Engineer: The target is an acyl carrier protein from unclassified Acidobacteriota: MSLEEKVIEAVAKVAKRKTGEVRLESSFDDLGMDSLDRVCLLFELEQAFDISIPETEAQGIQTVQDIITRLGPHLAPQGGAGRSS

The starting antibody Fv, with each chain numbered sequentially, is: VH: DVQLQESGPSLVKPSQTLSLTCSVTGDSITSDLWSWIRKFPGNRLEYMGYVLSGDSTNYNPSLKSRISITRDTSKNQYYLDLNSVTTEDTATYYCANLVEDYWGQGTLVTVSA VL: DIVLTQSPATLSVTPGNSVSLSCRASQSVSSLLHWYQQKSHESPRLLIKAASERMSGIPSRFSGSGSGTDFTLSINSVETEDFGMYFCQQSIQRPLTFGGGTKLEIK

Here is the predicted structure of the unmutated complex.
Amino acid sequence: MSLEEKVIEAVAKVAKRKTGEVRLESSFDDLGMDSLDRVCLLFELEQAFDISIPETEAQGIQTVQDIITRLGPHLAPQGGAGRSS
Amino acid sequence: DVQLQESGPSLVKPSQTLSLTCSVTGDSITSDLWSWIRKFPGNRLEYMGYVLSGDSTNYNPSLKSRISITRDTSKNQYYLDLNSVTTEDTATYYCANLVEDYWGQGTLVTVSA
Amino acid sequence: DIVLTQSPATLSVTPGNSVSLSCRASQSVSSLLHWYQQKSHESPRLLIKAASERMSGIPSRFSGSGSGTDFTLSINSVETEDFGMYFCQQSIQRPLTFGGGTKLEIK
């Protein structure tokens, strides 16, 4: 399962939506996700990728695409082209 | 059918630690976000903080380092500890899951000498 | 912290009449403003989620509107079981905050 598919699945689970209803450009506001839902999402992402994400790195994330953009540094190994998972 | 039930002392002396237990039945606390909220005399509500899976916590800055929220998944319980209480901490304390709209019945804790 | 100001503090109404309760936020909360009811000796109950989404089991006489900083809870044809406290609550940022409440009481 790709990075994008894992993220979409996590967002859909927390937002209580079908995965087909969630796209990279989907905003959390449009999905009806509040600040507690976003904390739950952060935890779901940490479990899915077996990582720890500082909450400060999650601030300002508003869309599914933002997750991929902002989490990329936490998923990618130092000096590698890929991501850790 | 999910039920939350607060338990603990109804009277605490100033400077002591207020300790409450929330017992959850009908759902597991191993997932989701579990909160404490209090209602002061005069009907003001204050969100105190939460604990979630992995024992991650977040606390209202107004409570600073006085608050601790913990859980015991084997007992399906989570806990509130509030240190160094004063009479200003007199309130009805609720355990709640705000995402699912689950609330306990509330327990009045009076802080007085 | 986001301050939510509810008005009026107390609203006296004869059953059958309609009322509107106001909640004003100190900064935009988008649509992430929720309404709770708390009757005497009961726990809070979520009525309206995200400004206007009525929760399952909530009578259609309850409706919510607004966005940004100004929000309204409307109760058409108030019934005797509607008396109690009403709180707005924002969830756009932590800490979550509640309004000071409006007491709906019989006139």

Analyst: All the structures and binding effects we discuss are computed predictions, not experimental measurements.

Engineer: Writing H: and L: for the binder's heavy and light chains, and leaving target residues unprefixed, does H:S53T+H:L98G strengthen or weaken the complex?

Analyst: It is predicted to weaken it, so the starting design remains the incumbent. H:Ser53 rests against Phe43 and H:Leu98 against Leu36, but the variant cannot be placed reliably on the target. Glycine may remove useful hydrophobic bulk or loosen CDR-H3, though the effects of the two swaps cannot be separated.

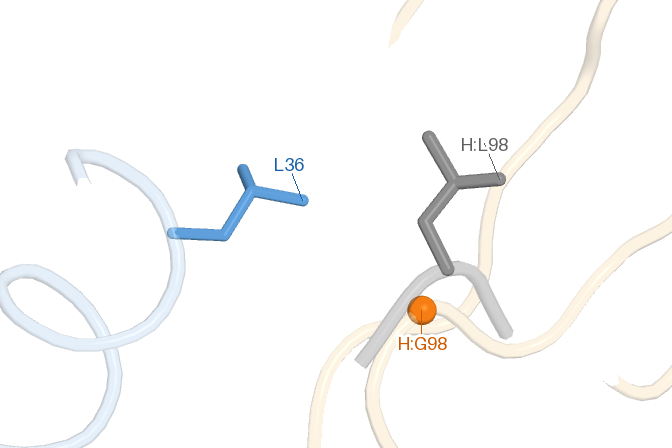
H:L98G near Leu36, with the variant laid onto the earlier pose, the old side chain gray, the new residue orange and the target blue. The close-ups each come from a single predicted structure, whose polar contacts are dashed; only those that persist from model to model count as bonds in the text.

Engineer: Is the L:Q93E variant a stronger binder?

Analyst: No, it is predicted to bind about as well, and the incumbent stays. L:Gln93 only grazes Ser35, and glutamate does likewise. The added negative charge finds no partner on the target.

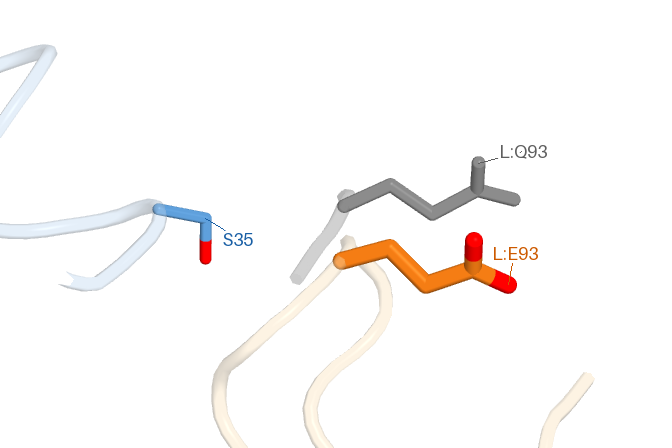
L:Q93E beside target Ser35.

Engineer: Give a verdict on H:V99Q+L:L32Y: tighter, looser, or the same binding?

Analyst: Tighter, by prediction, and this becomes the incumbent. H:Val99 merely brushes Lys16, Leu36 and Asp37, whereas glutamine hydrogen-bonds to Asp37. In CDR-L1, L:Leu32 lies against Asp34 alone. Tyrosine spreads across Asp29, Met33 and Asp34, and hydrogen-bonds to Asp29, Arg38 and the Met33 backbone. Both swaps bring hydrogen-bond donors to an aspartate-rich surface, which plausibly suits it better than plain hydrocarbon. Neither can take the credit alone.

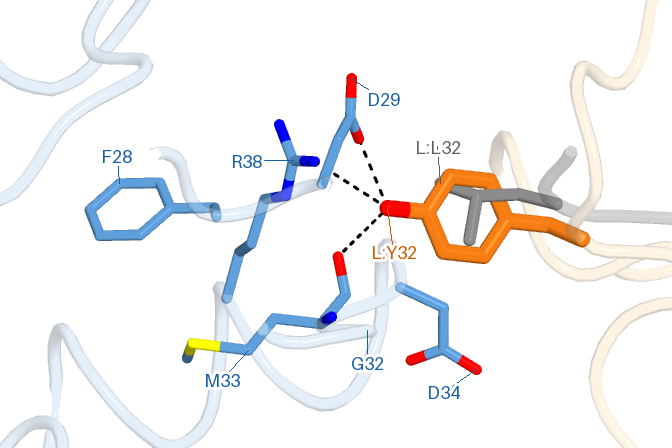
L:L32Y with target Phe28, Asp29, Gly32, Met33, Asp34 and Arg38.

Engineer: Is L:Y32H likely to hurt the interaction?

Analyst: No, the predicted interaction stays about the same, and tyrosine is retained. Histidine keeps the hydrogen bond to Asp29 and the contact with Asp34, while giving up the bonds to Arg38 and Met33. That suggests a smaller polar ring can serve here, and that tyrosine's extra contacts add little.

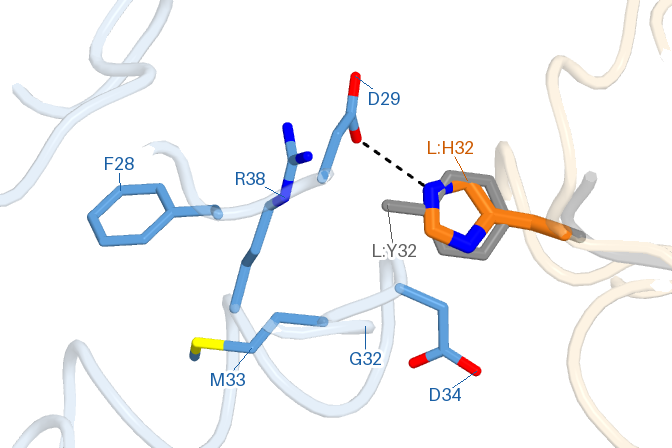
L:Y32H with target residues including Asp29, Met33, Asp34 and Arg38.

Engineer: Could H:L33Y+H:E100D give the binder a tighter hold?

Analyst: No, the predicted hold is far looser, so both swaps are dropped. In the incumbent, H:Leu33 nestles against Leu36 and Cys40, and H:Glu100 forms a salt bridge with Lys16. The variant has no dependable bound arrangement. Tyrosine might crowd the helix, and the shorter aspartate might struggle to reach the lysine, but this step cannot tell which matters.

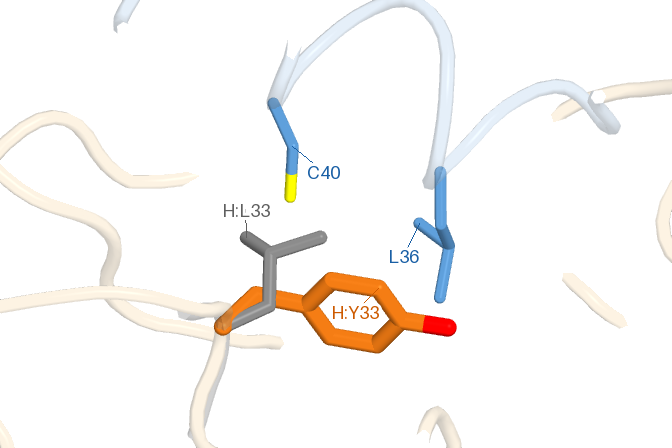
H:L33Y near target Leu36 and Cys40, with the variant laid onto the earlier pose.

Engineer: Does L:I92A strengthen or weaken the complex?

Analyst: It strengthens the modelled complex and joins the incumbent. Isoleucine and alanine both make only glancing contact with Ser35 from this CDR-L3 position, so the contacts do not explain the gain.

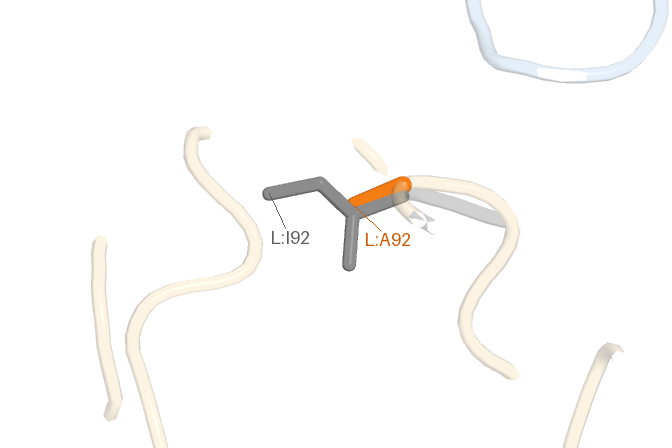
L:I92A, with no target residue close enough to be drawn.

Engineer: Is the H:S53Y variant a stronger binder?

Analyst: No, it is expected to bind about as well, so serine stays. Tyrosine preserves this CDR-H2 position's contact with Phe43 and extends to Gln47. There appears to be room for a ring, but little reward for it.

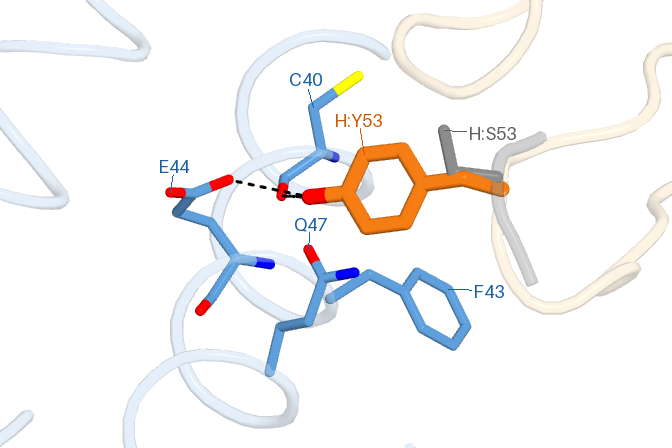
H:S53Y with target Cys40, Phe43, Glu44 and Gln47.

Engineer: What is the verdict on H:L33P: tighter, looser, or the same?

Analyst: About the same in the prediction, and leucine stays. Proline in CDR-H1 still meets Cys40 but lets go of Leu36. Meanwhile H:Gln99 settles against Leu36 and H:Leu52 against Val39, so neighbouring loops may compensate by covering the same hydrophobic face.

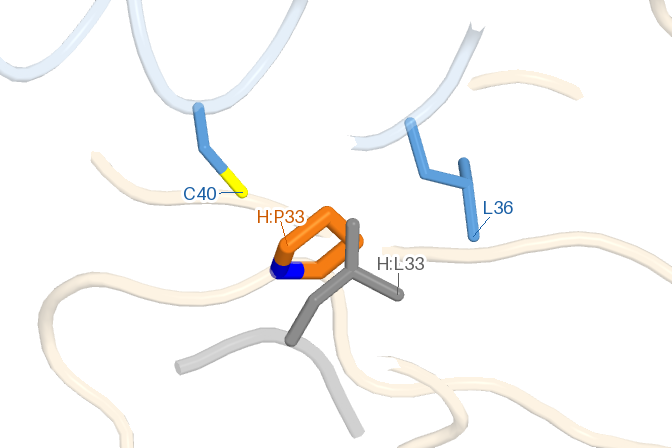
H:L33P beside target Leu36 and Cys40.

Engineer: Is H:S53Y+L:S91W likely to hurt the interaction?

Analyst: Yes, it is predicted to hurt badly, and the incumbent stands. H:Ser53 touches Phe43, while L:Ser91 fits against Asp34 and hydrogen-bonds to it, also bonding through its backbone to Ser35. No trustworthy placement emerges for the variant. Since H:S53Y alone changes little, tryptophan is the likely cause, perhaps because its large ring cannot fit where the two backbones approach so closely.

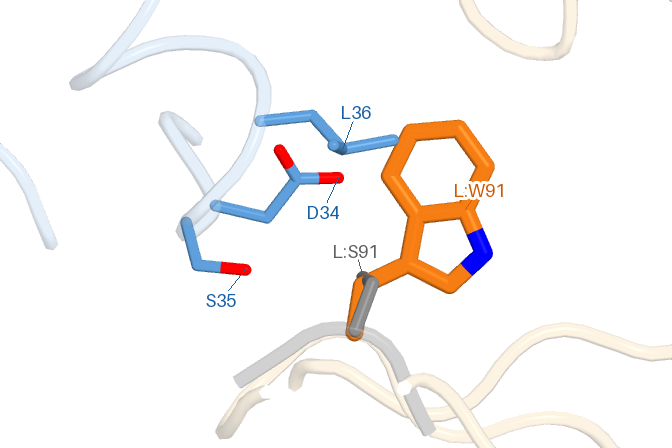
L:S91W with target Asp34, Ser35 and Leu36.

Engineer: Could L:R94L give the binder a tighter hold?

Analyst: Yes, the computed hold is tighter, making this the incumbent. L:Arg94 forms a salt bridge with Glu55. Leucine gives that up and lightly touches Ser35, Leu36 and Val39, while H:Gln99 gains packing against Leu36. Salt bridges can be worth little when water competes for both charges, and a nonpolar side chain may better suit the edge of this hydrophobic patch.

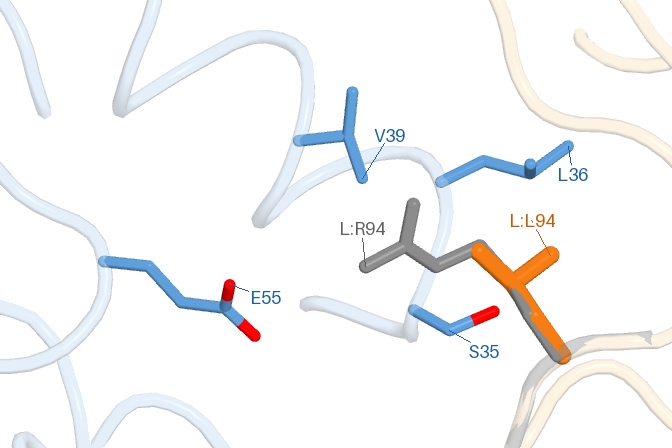
L:R94L with target Ser35, Leu36, Val39 and Glu55.

Engineer: Does L:S91H strengthen or weaken the complex?

Analyst: It weakens the predicted complex, so serine is kept. Histidine reproduces serine's contacts with Asp34 and Ser35, but L:Tyr32 loses a contact it has with Gly32 in the incumbent. Together with the tryptophan result, this suggests that bulk here disturbs the local fit, even when the hydrogen bonds survive.

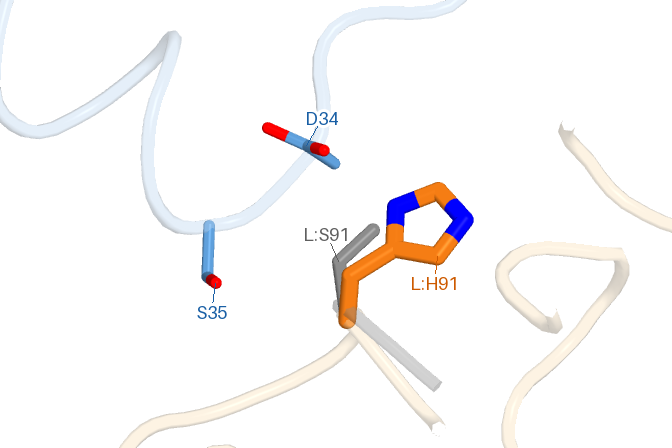
L:S91H beside target Asp34 and Ser35.

Engineer: Is the H:L98I+L:S30N variant a stronger binder?

Analyst: No, its predicted binding is similar, and neither swap is kept. In the incumbent, neither H:Leu98 nor L:Ser30 touches the target consistently. Isoleucine reaches Leu36 and asparagine hydrogen-bonds to Asp29. Both pairings make chemical sense, but those target residues already have partners, which may limit the benefit.

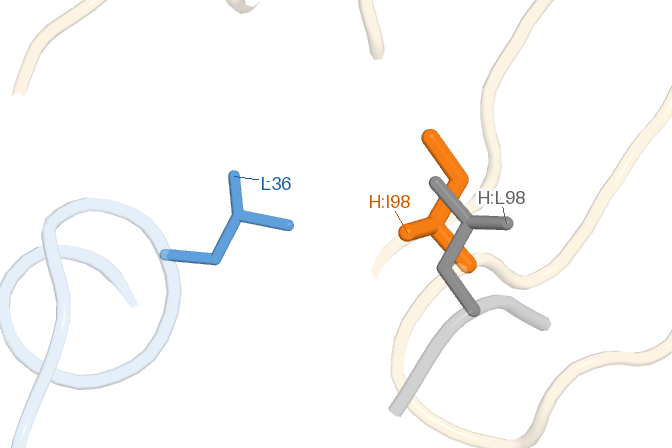
H:L98I beside target Leu36.

Engineer: Give a verdict on H:D55R: tighter, looser, or the same?

Analyst: Much the same, as modelled, so the incumbent is unchanged. H:Asp55 in CDR-H2 has no lasting target contact, whereas arginine forms a salt bridge with Glu46. The cost of restraining a long side chain and displacing water may cancel the attraction. H:Tyr50 also loses its contact with Leu36.

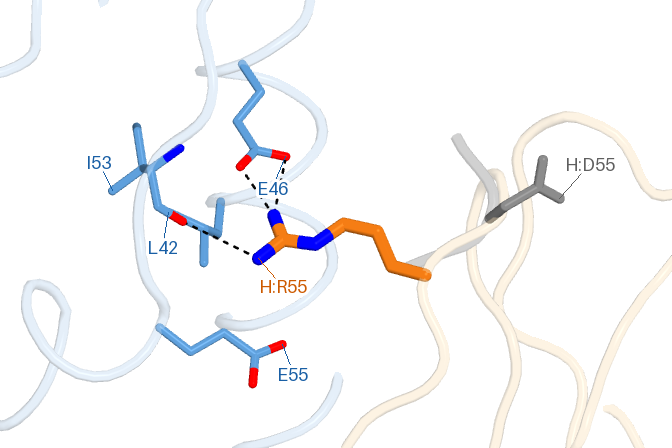
H:D55R with target Leu42, Glu46, Ile53 and Glu55, the old binder laid onto the new pose.

Engineer: Is H:S56I likely to hurt the interaction?

Analyst: No, the interaction is expected to stay about the same, and serine remains. H:Ser56 makes no consistent contact, while isoleucine leans on Phe43. That ring already meets H:Leu52 and H:Ser53, and further covering seems to add little.

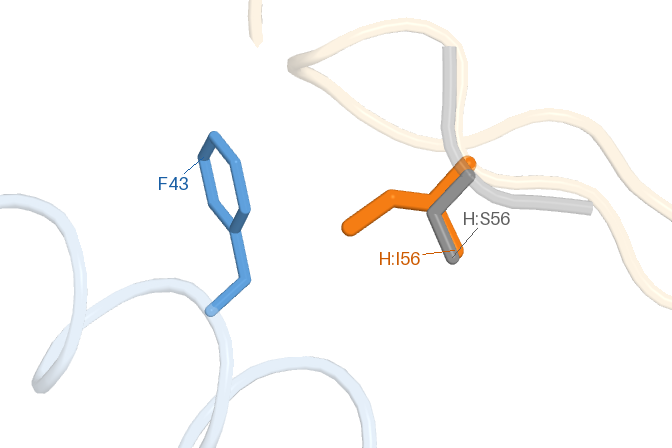
H:S56I beside target Phe43.

Engineer: Could L:E53T give the binder a tighter hold?

Analyst: No, the predicted hold stays similar, and the swap is not adopted. Neither glutamate nor threonine steadily engages the target from this CDR-L2 position, which probably explains why removing the charge matters little.

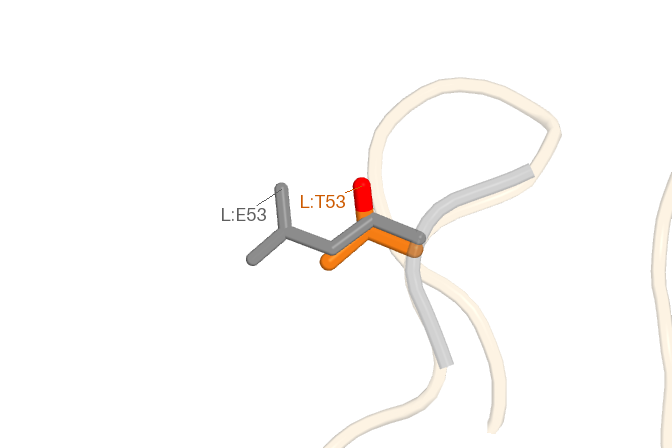
L:E53T, with no target residue near enough to be drawn.

Engineer: Which design is best overall?

Analyst: The incumbent carrying H:V99Q+L:L32Y+L:I92A+L:R94L. It is predicted to bind far better than the start, and its interface is modelled with confidence. Its sequence is: VH: DVQLQESGPSLVKPSQTLSLTCSVTGDSITSDLWSWIRKFPGNRLEYMGYVLSGDSTNYNPSLKSRISITRDTSKNQYYLDLNSVTTEDTATYYCANLQEDYWGQGTLVTVSA VL: DIVLTQSPATLSVTPGNSVSLSCRASQSVSSYLHWYQQKSHESPRLLIKAASERMSGIPSRFSGSGSGTDFTLSINSVETEDFGMYFCQQSAQLPLTFGGGTKLEIK

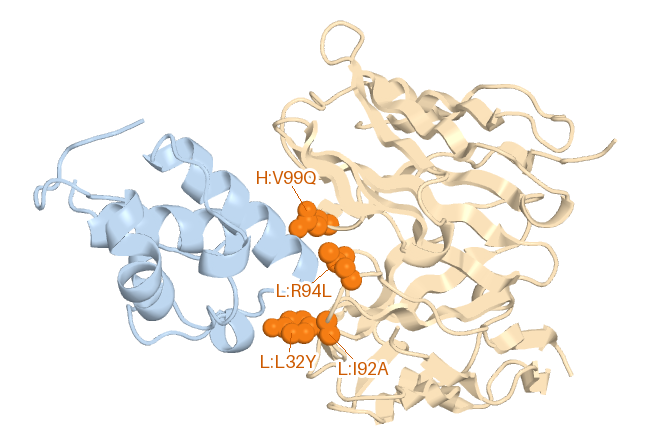
The whole final complex, with the target pale blue, the binder pale orange and the side chains that differ from the start as orange spheres.

Engineer: What does this target want from a binder?

Analyst: The predictions favor hydrogen-bond donors along the acidic stretch from Asp29 to Asp37. That means a polar ring at L:32, either tyrosine or histidine, together with glutamine at H:99, although those positions are only shown to help as a pair. Small L:Ser91 fits closely against Asp34 and Ser35, and H:Glu100 supplies a negative charge for Lys16.

On the helical face of Leu36, Val39, Cys40 and Phe43, they favor mostly hydrophobic cover, provided by H:Leu33, H:Tyr50, H:Leu52 and L:Leu96, though the last three are never varied. Nearby, leucine is preferred to arginine at L:94, and alanine to isoleucine at L:92.

They argue against bulky rings at L:91, and against the pairs H:S53T+H:L98G and H:L33Y+H:E100D. An added contact is not enough by itself, since more packing on Phe43 or an outlying salt bridge leaves predicted binding about where it is.